User: The target is L-dopachrome isomerase from Desulfatibacillum: MPLIKIETNQAISEPARQGVMEKASAFVANLFGKTEQYVMVTLEPGKDMMFGATTGPTAQVTIKKIGLDAEKCSEYAKAVCDFLQQELDVPPDRVFAAFEDVNPKQLGWNGKTFG

The starting antibody Fv, numbered sequentially along each chain, is: VH: DVQLQESGPSLVKPSQTLSLTCSVTGDPESIDGVSWIRKFPGNRLEYMGFVDMRGDTFYNPSLKSRISITRDTSKNQYYLDLNSVTTEDTATYYCANDALQYWGQGTLVTVSA VL: DIVLTQSPATLSVTPGNSVSLSCRASQSISGKLHWYQQKSHESPRLLIKYGSMKHSGIPSRFSGSGSGTDFTLSINSVETEDFGMYFCQQFKNGRATFGGGTKLEIK

Structure prediction before any mutation:
Amino acid sequence: MPLIKIETNQAISEPARQGVMEKASAFVANLFGKTEQYVMVTLEPGKDMMFGATTGPTAQVTIKKIGLDAEKCSEYAKAVCDFLQQELDVPPDRVFAAFEDVNPKQLGWNGKTFG
Amino acid sequence: DVQLQESGPSLVKPSQTLSLTCSVTGDPESIDGVSWIRKFPGNRLEYMGFVDMRGDTFYNPSLKSRISITRDTSKNQYYLDLNSVTTEDTATYYCANDALQYWGQGTLVTVSA
Amino acid sequence: DIVLTQSPATLSVTPGNSVSLSCRASQSISGKLHWYQQKSHESPRLLIKYGSMKHSGIPSRFSGSGSGTDFTLSINSVETEDFGMYFCQQFKNGRATFGGGTKLEIK
Repeated sequence: MPLIKIETNQAISEPARQGVMEKASAFVANLFGKTEQYVMVTLEPGKDMMFGATTGPTAQVTIKKIGLDAEKCSEYAKAVCDFLQQELDVPPDRVFAAFEDVNPKQLGWNGKTFG
Repeated sequence: DVQLQESGPSLVKPSQTLSLTCSVTGDPESIDGVSWIRKFPGNRLEYMGFVDMRGDTFYNPSLKSRISITRDTSKNQYYLDLNSVTTEDTATYYCANDALQYWGQGTLVTVSA
Repeated sequence: DIVLTQSPATLSVTPGNSVSLSCRASQSISGKLHWYQQKSHESPRLLIKYGSMKHSGIPSRFSGSGSGTDFTLSINSVETEDFGMYFCQQFKNGRATFGGGTKLEIK
């Protein structure tokens, strides 16, 4: 049940946005060894963003997942940075990656929770 | 690392129900559910279905009337029941995680009189 | 359902040579094809995910390519341990389908 939200000031043309979302879905599924069946991607390009008092390329990624292992988040953060550099040309030193472990009793789908 | 292992009978008579168990050990958090796959003589693979962490199931339509996949969360065990078997159900049966990355060793089930 | 067609059914190769195995989908699967190896008396082993992503621990001689409906598994400089069955697989609508397999055997 990974949810990934990508916020960036990088522009992504309308025709290219679906391709980026497809790659993000595969990326997060692969990162956690899951299928894409319950993966949600939110992509927000062209945002007004500043990091380190500058407006150069930057991104914030939020990942929510049931059973997220905090001890692996350093590894996950590196993978997120590699993905954003490759796909959006955002340098790793201008990326925040935030990880949230979700209680299955507090995540709903199809009218029921997972807990 | 997660480990999956199939168990159950190796011989079942026609018209009976084939019942198998998949036991999951190691890292159960890497498992959101279990899929069942079988390999027929002649090396053809068939995806049978899966059950997720909520108990929601999805079955191959060709098996829909005969298959039941269930779980016992307290035991980290998953179950396959295939009703009304024939000799054409003779196969090696595997359990795997939902992404088909971790597979059990497989168990050969022969259906014969 | 999506039908995956693998060719050839059997491929004979001398160790050290390179080979390519083909998988064709009956409709576009957005590059989301997976490849497995299965040796005699072993479980399937995942090699390639999502068309071209190498699974952890897979030797560099394996690579995947293709998009849309046409996919290729390439093995550069086949080793004796590579002989066995190769299957392609995809997920759609909560279920997987597999190709019919390619047997890689020693020439």

Where does it sit?

Reply: The heavy chain meets target Met1, the loop from Gly33 to Tyr38, and Trp109, Lys112 and Phe114. The light chain covers target Thr35 and Glu36, plus helix residues Ala26 and Asn30. All structures and outcomes here are predictions, and real binding may differ.

User: What does heavy-chain R54L do?

Reply: Arg54, in CDR-H2, hydrogen-bonds to the backbone of target Trp109 and rests against Trp109, Lys112 and Phe114. The mutant is a poorer predicted binder than the parent. Leucine still touches both aromatic residues, but loses Lys112 and cannot make the hydrogen bond, which probably explains the cost.

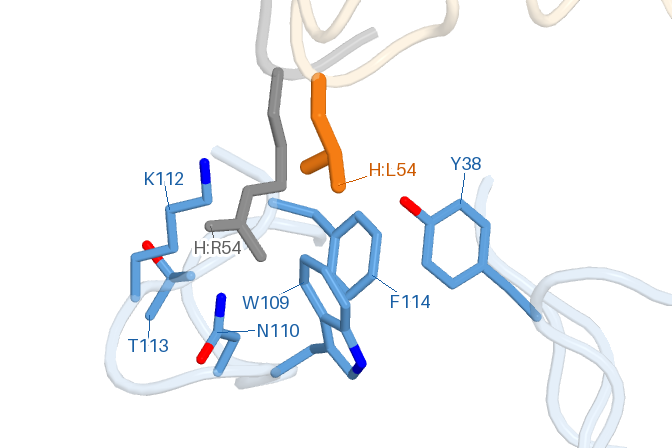
Heavy-chain R54L near target Trp109, Lys112 and Phe114, with the old side chain gray, the new one orange and target residues blue. Only one of the repeated predictions is pictured each time, with dashes for its possible hydrogen bonds; some don't hold up in repeat predictions, and the text doesn't count them.

User: And heavy-chain M53P, next door?

Reply: Met53 lies against target Met1 and Phe114. With proline, the modelled interface deteriorates. The mutant has no reliable placement, so its contacts are unknown, but proline could shorten the hydrophobic reach and constrain the loop.

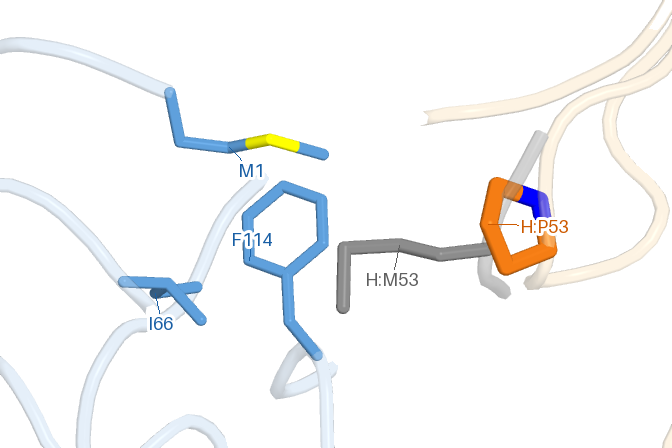
Heavy-chain M53P with target Met1, Ile66 and Phe114.

User: What about light-chain G94Q?

Reply: Gly94, in CDR-L3, only grazes target Gln37. The substitution is predicted to weaken binding. No dependable arrangement emerges; perhaps this turn needs glycine's flexibility or small size.

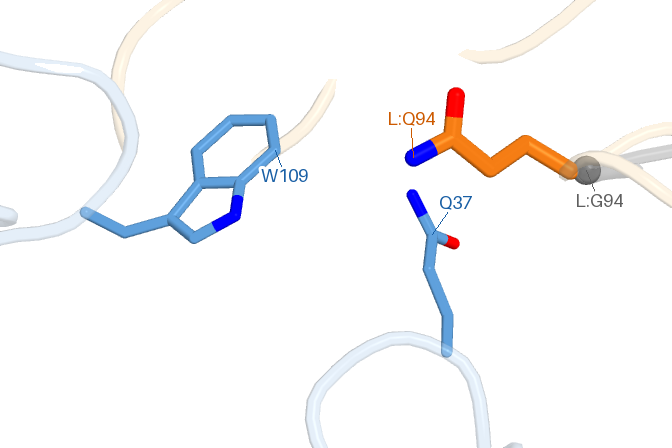
Light-chain G94Q with target Gln37 and Trp109.

User: How does heavy-chain R54K fare?

Reply: It replaces the arginine that bonds to target Trp109's backbone with another positive residue. Predicted binding is much weaker. The complex is too uncertain to read contacts from, but charge alone seems insufficient: lysine lacks arginine's flat guanidinium group and its multiple hydrogen-bond donors.

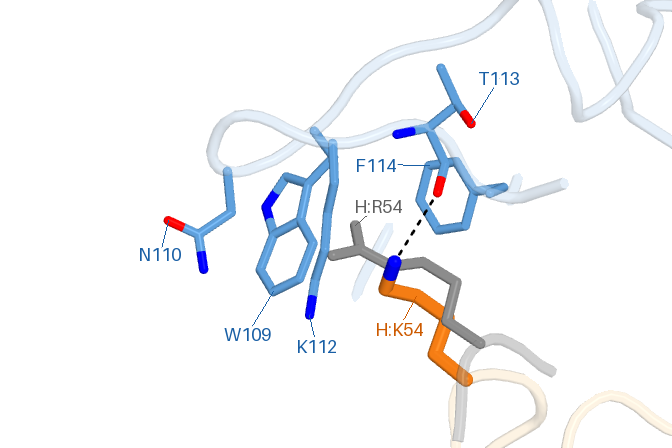
Heavy-chain R54K with target Trp109, Lys112 and Phe114.

User: What happens with heavy-chain D27T?

Reply: Asp27, in CDR-H1, has no consistent contact with the target. Predicted binding is essentially unchanged. Threonine makes none either, which likely explains the indifference. The parent stays.

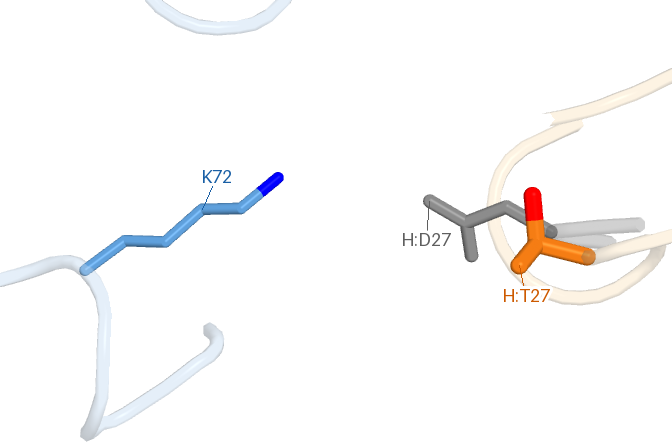
Heavy-chain D27T with target Lys72.

User: And heavy-chain G55D?

Reply: Gly55, in CDR-H2, does not regularly touch the target. The modelled interface holds about level. Aspartate also stays clear, apparently adding charge without a partner, and is not kept.

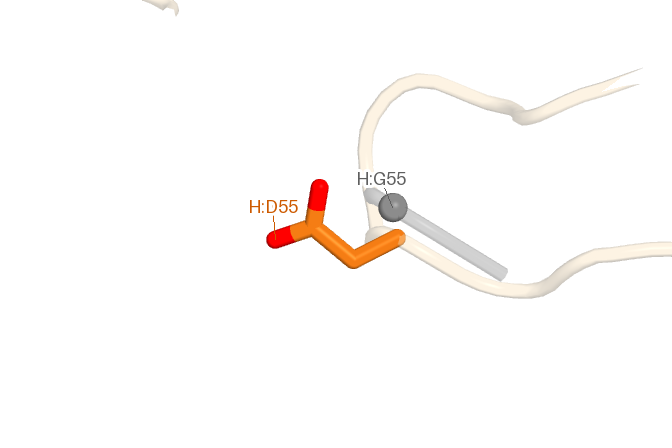
Heavy-chain G55D, with no target residue close enough to draw.

User: What does heavy-chain R54S give?

Reply: Serine replaces the long side chain that spans target Trp109, Lys112 and Phe114, and the modelled interface deteriorates. The mutant's position is uncertain. Serine can donate a hydrogen bond, but is probably too short to do arginine's job.

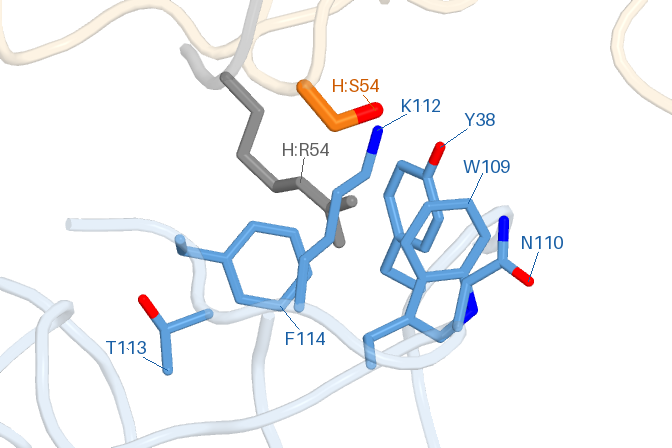
Heavy-chain R54S with target Trp109, Lys112 and Phe114.

User: How about light-chain G31F?

Reply: Gly31, in CDR-L1, makes no lasting target contact. This mutant is a far better predicted binder and becomes the parent. Phenylalanine settles against Glu22, Lys23 and Ala26 on the target helix, and light-chain Ser30 gains a hydrogen bond to Glu22, although heavy-chain Gln101 loses contact with target Gly33. The ring likely covers a nonpolar patch formed by the alanine and the carbon stems of the charged residues.

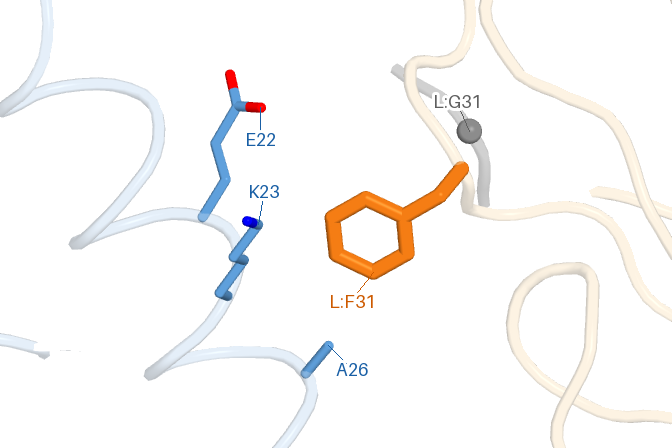
Light-chain G31F with target Glu22, Lys23 and Ala26.

User: What does heavy-chain R54W do on that parent?

Reply: Here Arg54 packs as before and hydrogen-bonds to the backbones of both target Trp109 and Lys112. With tryptophan, predicted binding is weaker. The ring keeps the packing and adds target Tyr38, but the backbone bonds vanish.

Elsewhere, heavy-chain Asp32 gains contact with target Met1, and light-chain Met53 with Ala26. However, heavy-chain Asp52 and light-chain Lys49 lose their hydrogen bonds to target Tyr38 and Asn30, and light-chain Phe91 leaves Thr35. Extra packing seems unable to repay the lost polar contacts.

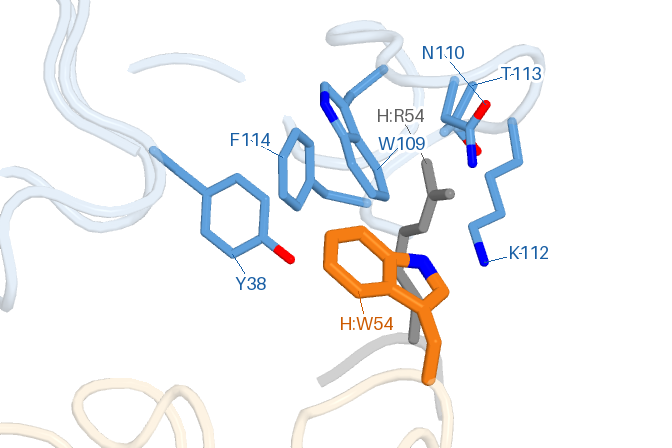
Heavy-chain R54W with target Tyr38, Trp109, Lys112 and Phe114.

User: And light-chain F31Y?

Reply: Phe31 lies on target Glu22, Lys23 and Ala26. Adding a hydroxyl is predicted to weaken binding greatly. Tyrosine merely brushes Lys23, suggesting that its polar tip cannot be accommodated and displaces the ring from the helix.

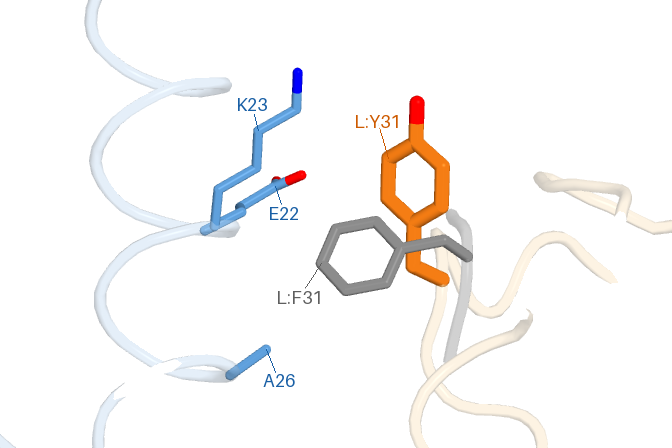
Light-chain F31Y with target Glu22, Lys23 and Ala26.

User: What about heavy-chain D56N?

Reply: Asp56, in CDR-H2, just skims target Trp109. The modelled interface deteriorates sharply. Asparagine lightly touches target Tyr38 and Trp109, while light-chain Phe91 loses Thr35. These contacts hardly explain so large an effect; the negative charge may help position nearby heavy-chain Arg54.

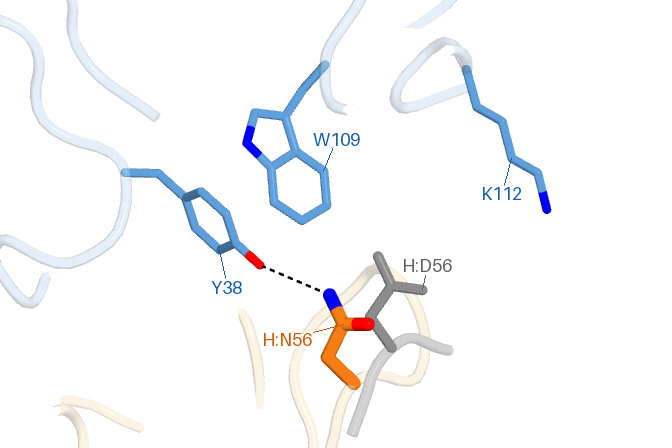
Heavy-chain D56N with target Tyr38, Trp109 and Lys112.

User: How does light-chain N93L compare?

Reply: Asn93, in CDR-L3, has only a glancing contact with target Gln37. The mutant is about as good a predicted binder as the parent, which stays. Leucine's contact is equally faint, so this side chain probably contributes little.

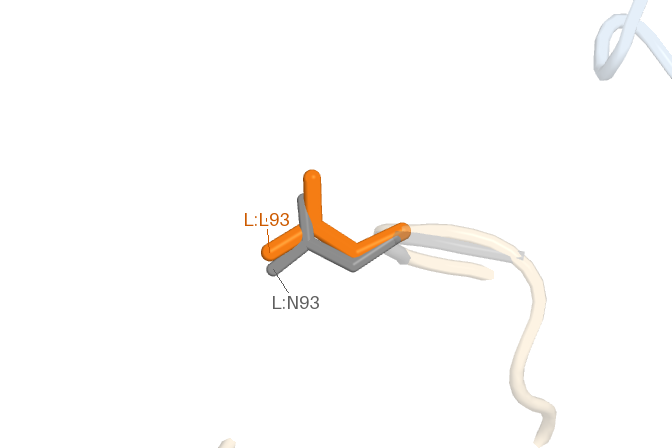
Light-chain N93L, with no target residue near enough to show.

User: What follows from heavy-chain D32K?

Reply: Asp32, in CDR-H1, sits against target Lys34 and forms a salt bridge with it. Reversing the charge is predicted to weaken binding. The new lysine has no stable target contact, consistent with losing an attraction and bringing like charges together.

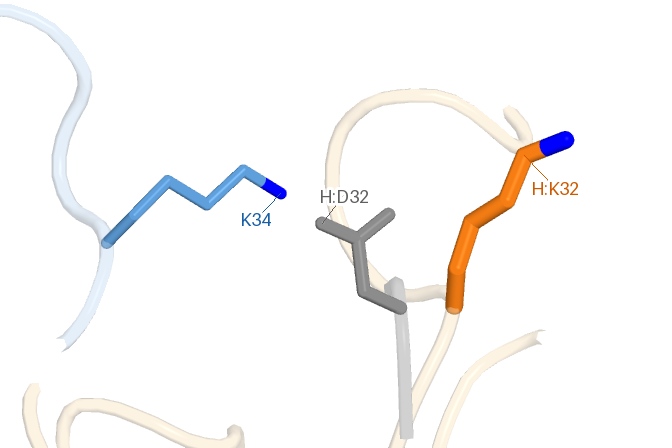
Heavy-chain D32K with target Lys34.

User: And heavy-chain R54I?

Reply: This removes the arginine bonded to the backbones of target Trp109 and Lys112, giving a poorer predicted binder. Like leucine, isoleucine touches Trp109 and Phe114 without those bonds. The position appears to need reach and hydrogen bonding as well as packing.

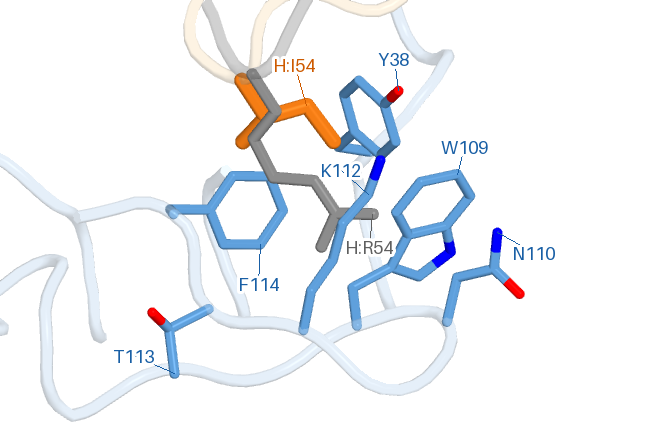
Heavy-chain R54I with target Trp109, Lys112 and Phe114.

User: What does light-chain K49F do?

Reply: Lys49, a framework residue, hydrogen-bonds to target Asn30. Predicted binding is far weaker with phenylalanine. The ring touches Asn30 but cannot replace that bond, and heavy-chain Met53 loses target Met1. The asparagine's amide probably needs a polar partner.

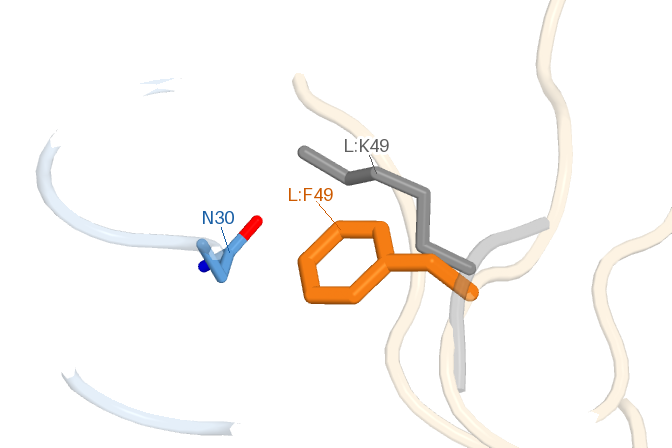
Light-chain K49F with target Asn30.

User: How about light-chain K32R?

Reply: Lys32, in CDR-L1, rests on target Glu36 and forms a salt bridge with it. With arginine, the modelled interface improves, and this mutant becomes the parent. Arg32 packs against and forms salt bridges with both Glu36 and Glu22. Its longer, broader tip likely lets it link the target's loop and helix.

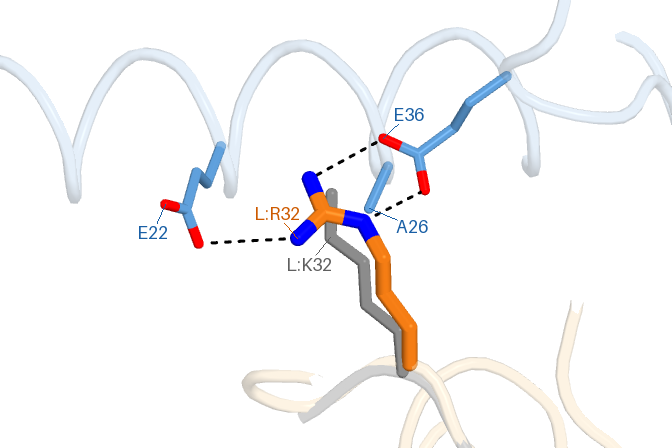
Light-chain K32R with target Glu22, Ala26 and Glu36.

User: Which design is best overall?

Reply: Light-chain G31F+K32R is a far better predicted binder than the start, though confidence in its interface is only moderate. Its sequence is: VH: DVQLQESGPSLVKPSQTLSLTCSVTGDPESIDGVSWIRKFPGNRLEYMGFVDMRGDTFYNPSLKSRISITRDTSKNQYYLDLNSVTTEDTATYYCANDALQYWGQGTLVTVSA VL: DIVLTQSPATLSVTPGNSVSLSCRASQSISFRLHWYQQKSHESPRLLIKYGSMKHSGIPSRFSGSGSGTDFTLSINSVETEDFGMYFCQQFKNGRATFGGGTKLEIK

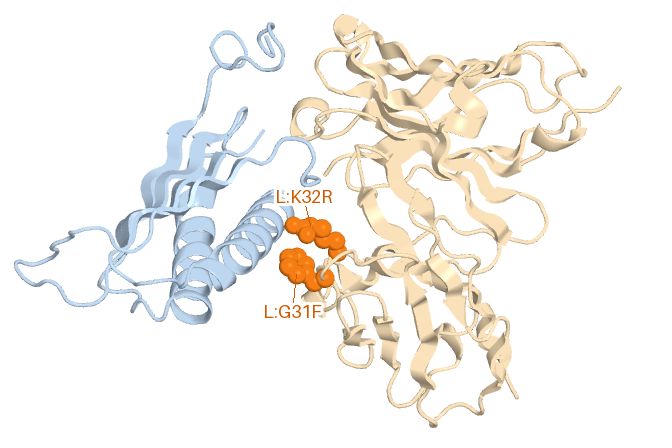
The final complex, with the target pale blue, the binder pale orange and side chains that differ from the start as orange spheres.

User: What does this target want from a binder?

Reply: On the light chain, the predictions favor phenylalanine at 31 against the target helix, arginine at 32 between target Glu22 and Glu36, and a hydrogen-bond donor such as lysine at 49 for target Asn30. Gly94, whose backbone bonds to target Gln37 in the final model, is favored over glutamine.

On the heavy chain, they favor aspartate at 32 opposite target Lys34, methionine at 53 against target Met1 and Phe114, and aspartate at 56. At 54, arginine outperforms every alternative tried, probably because it combines packing with bonds to the target backbone. Heavy-chain 27 and 55 and light-chain 93 tolerate the substitutions tried.

The predictions argue against trading hydrogen bonds for hydrophobic bulk, placing a positive charge opposite target Lys34, or putting proline at heavy-chain 53. They also warn against assuming that similar residues are interchangeable: tyrosine at light-chain 31, lysine at heavy-chain 54 and asparagine at heavy-chain 56 all greatly weaken predicted binding.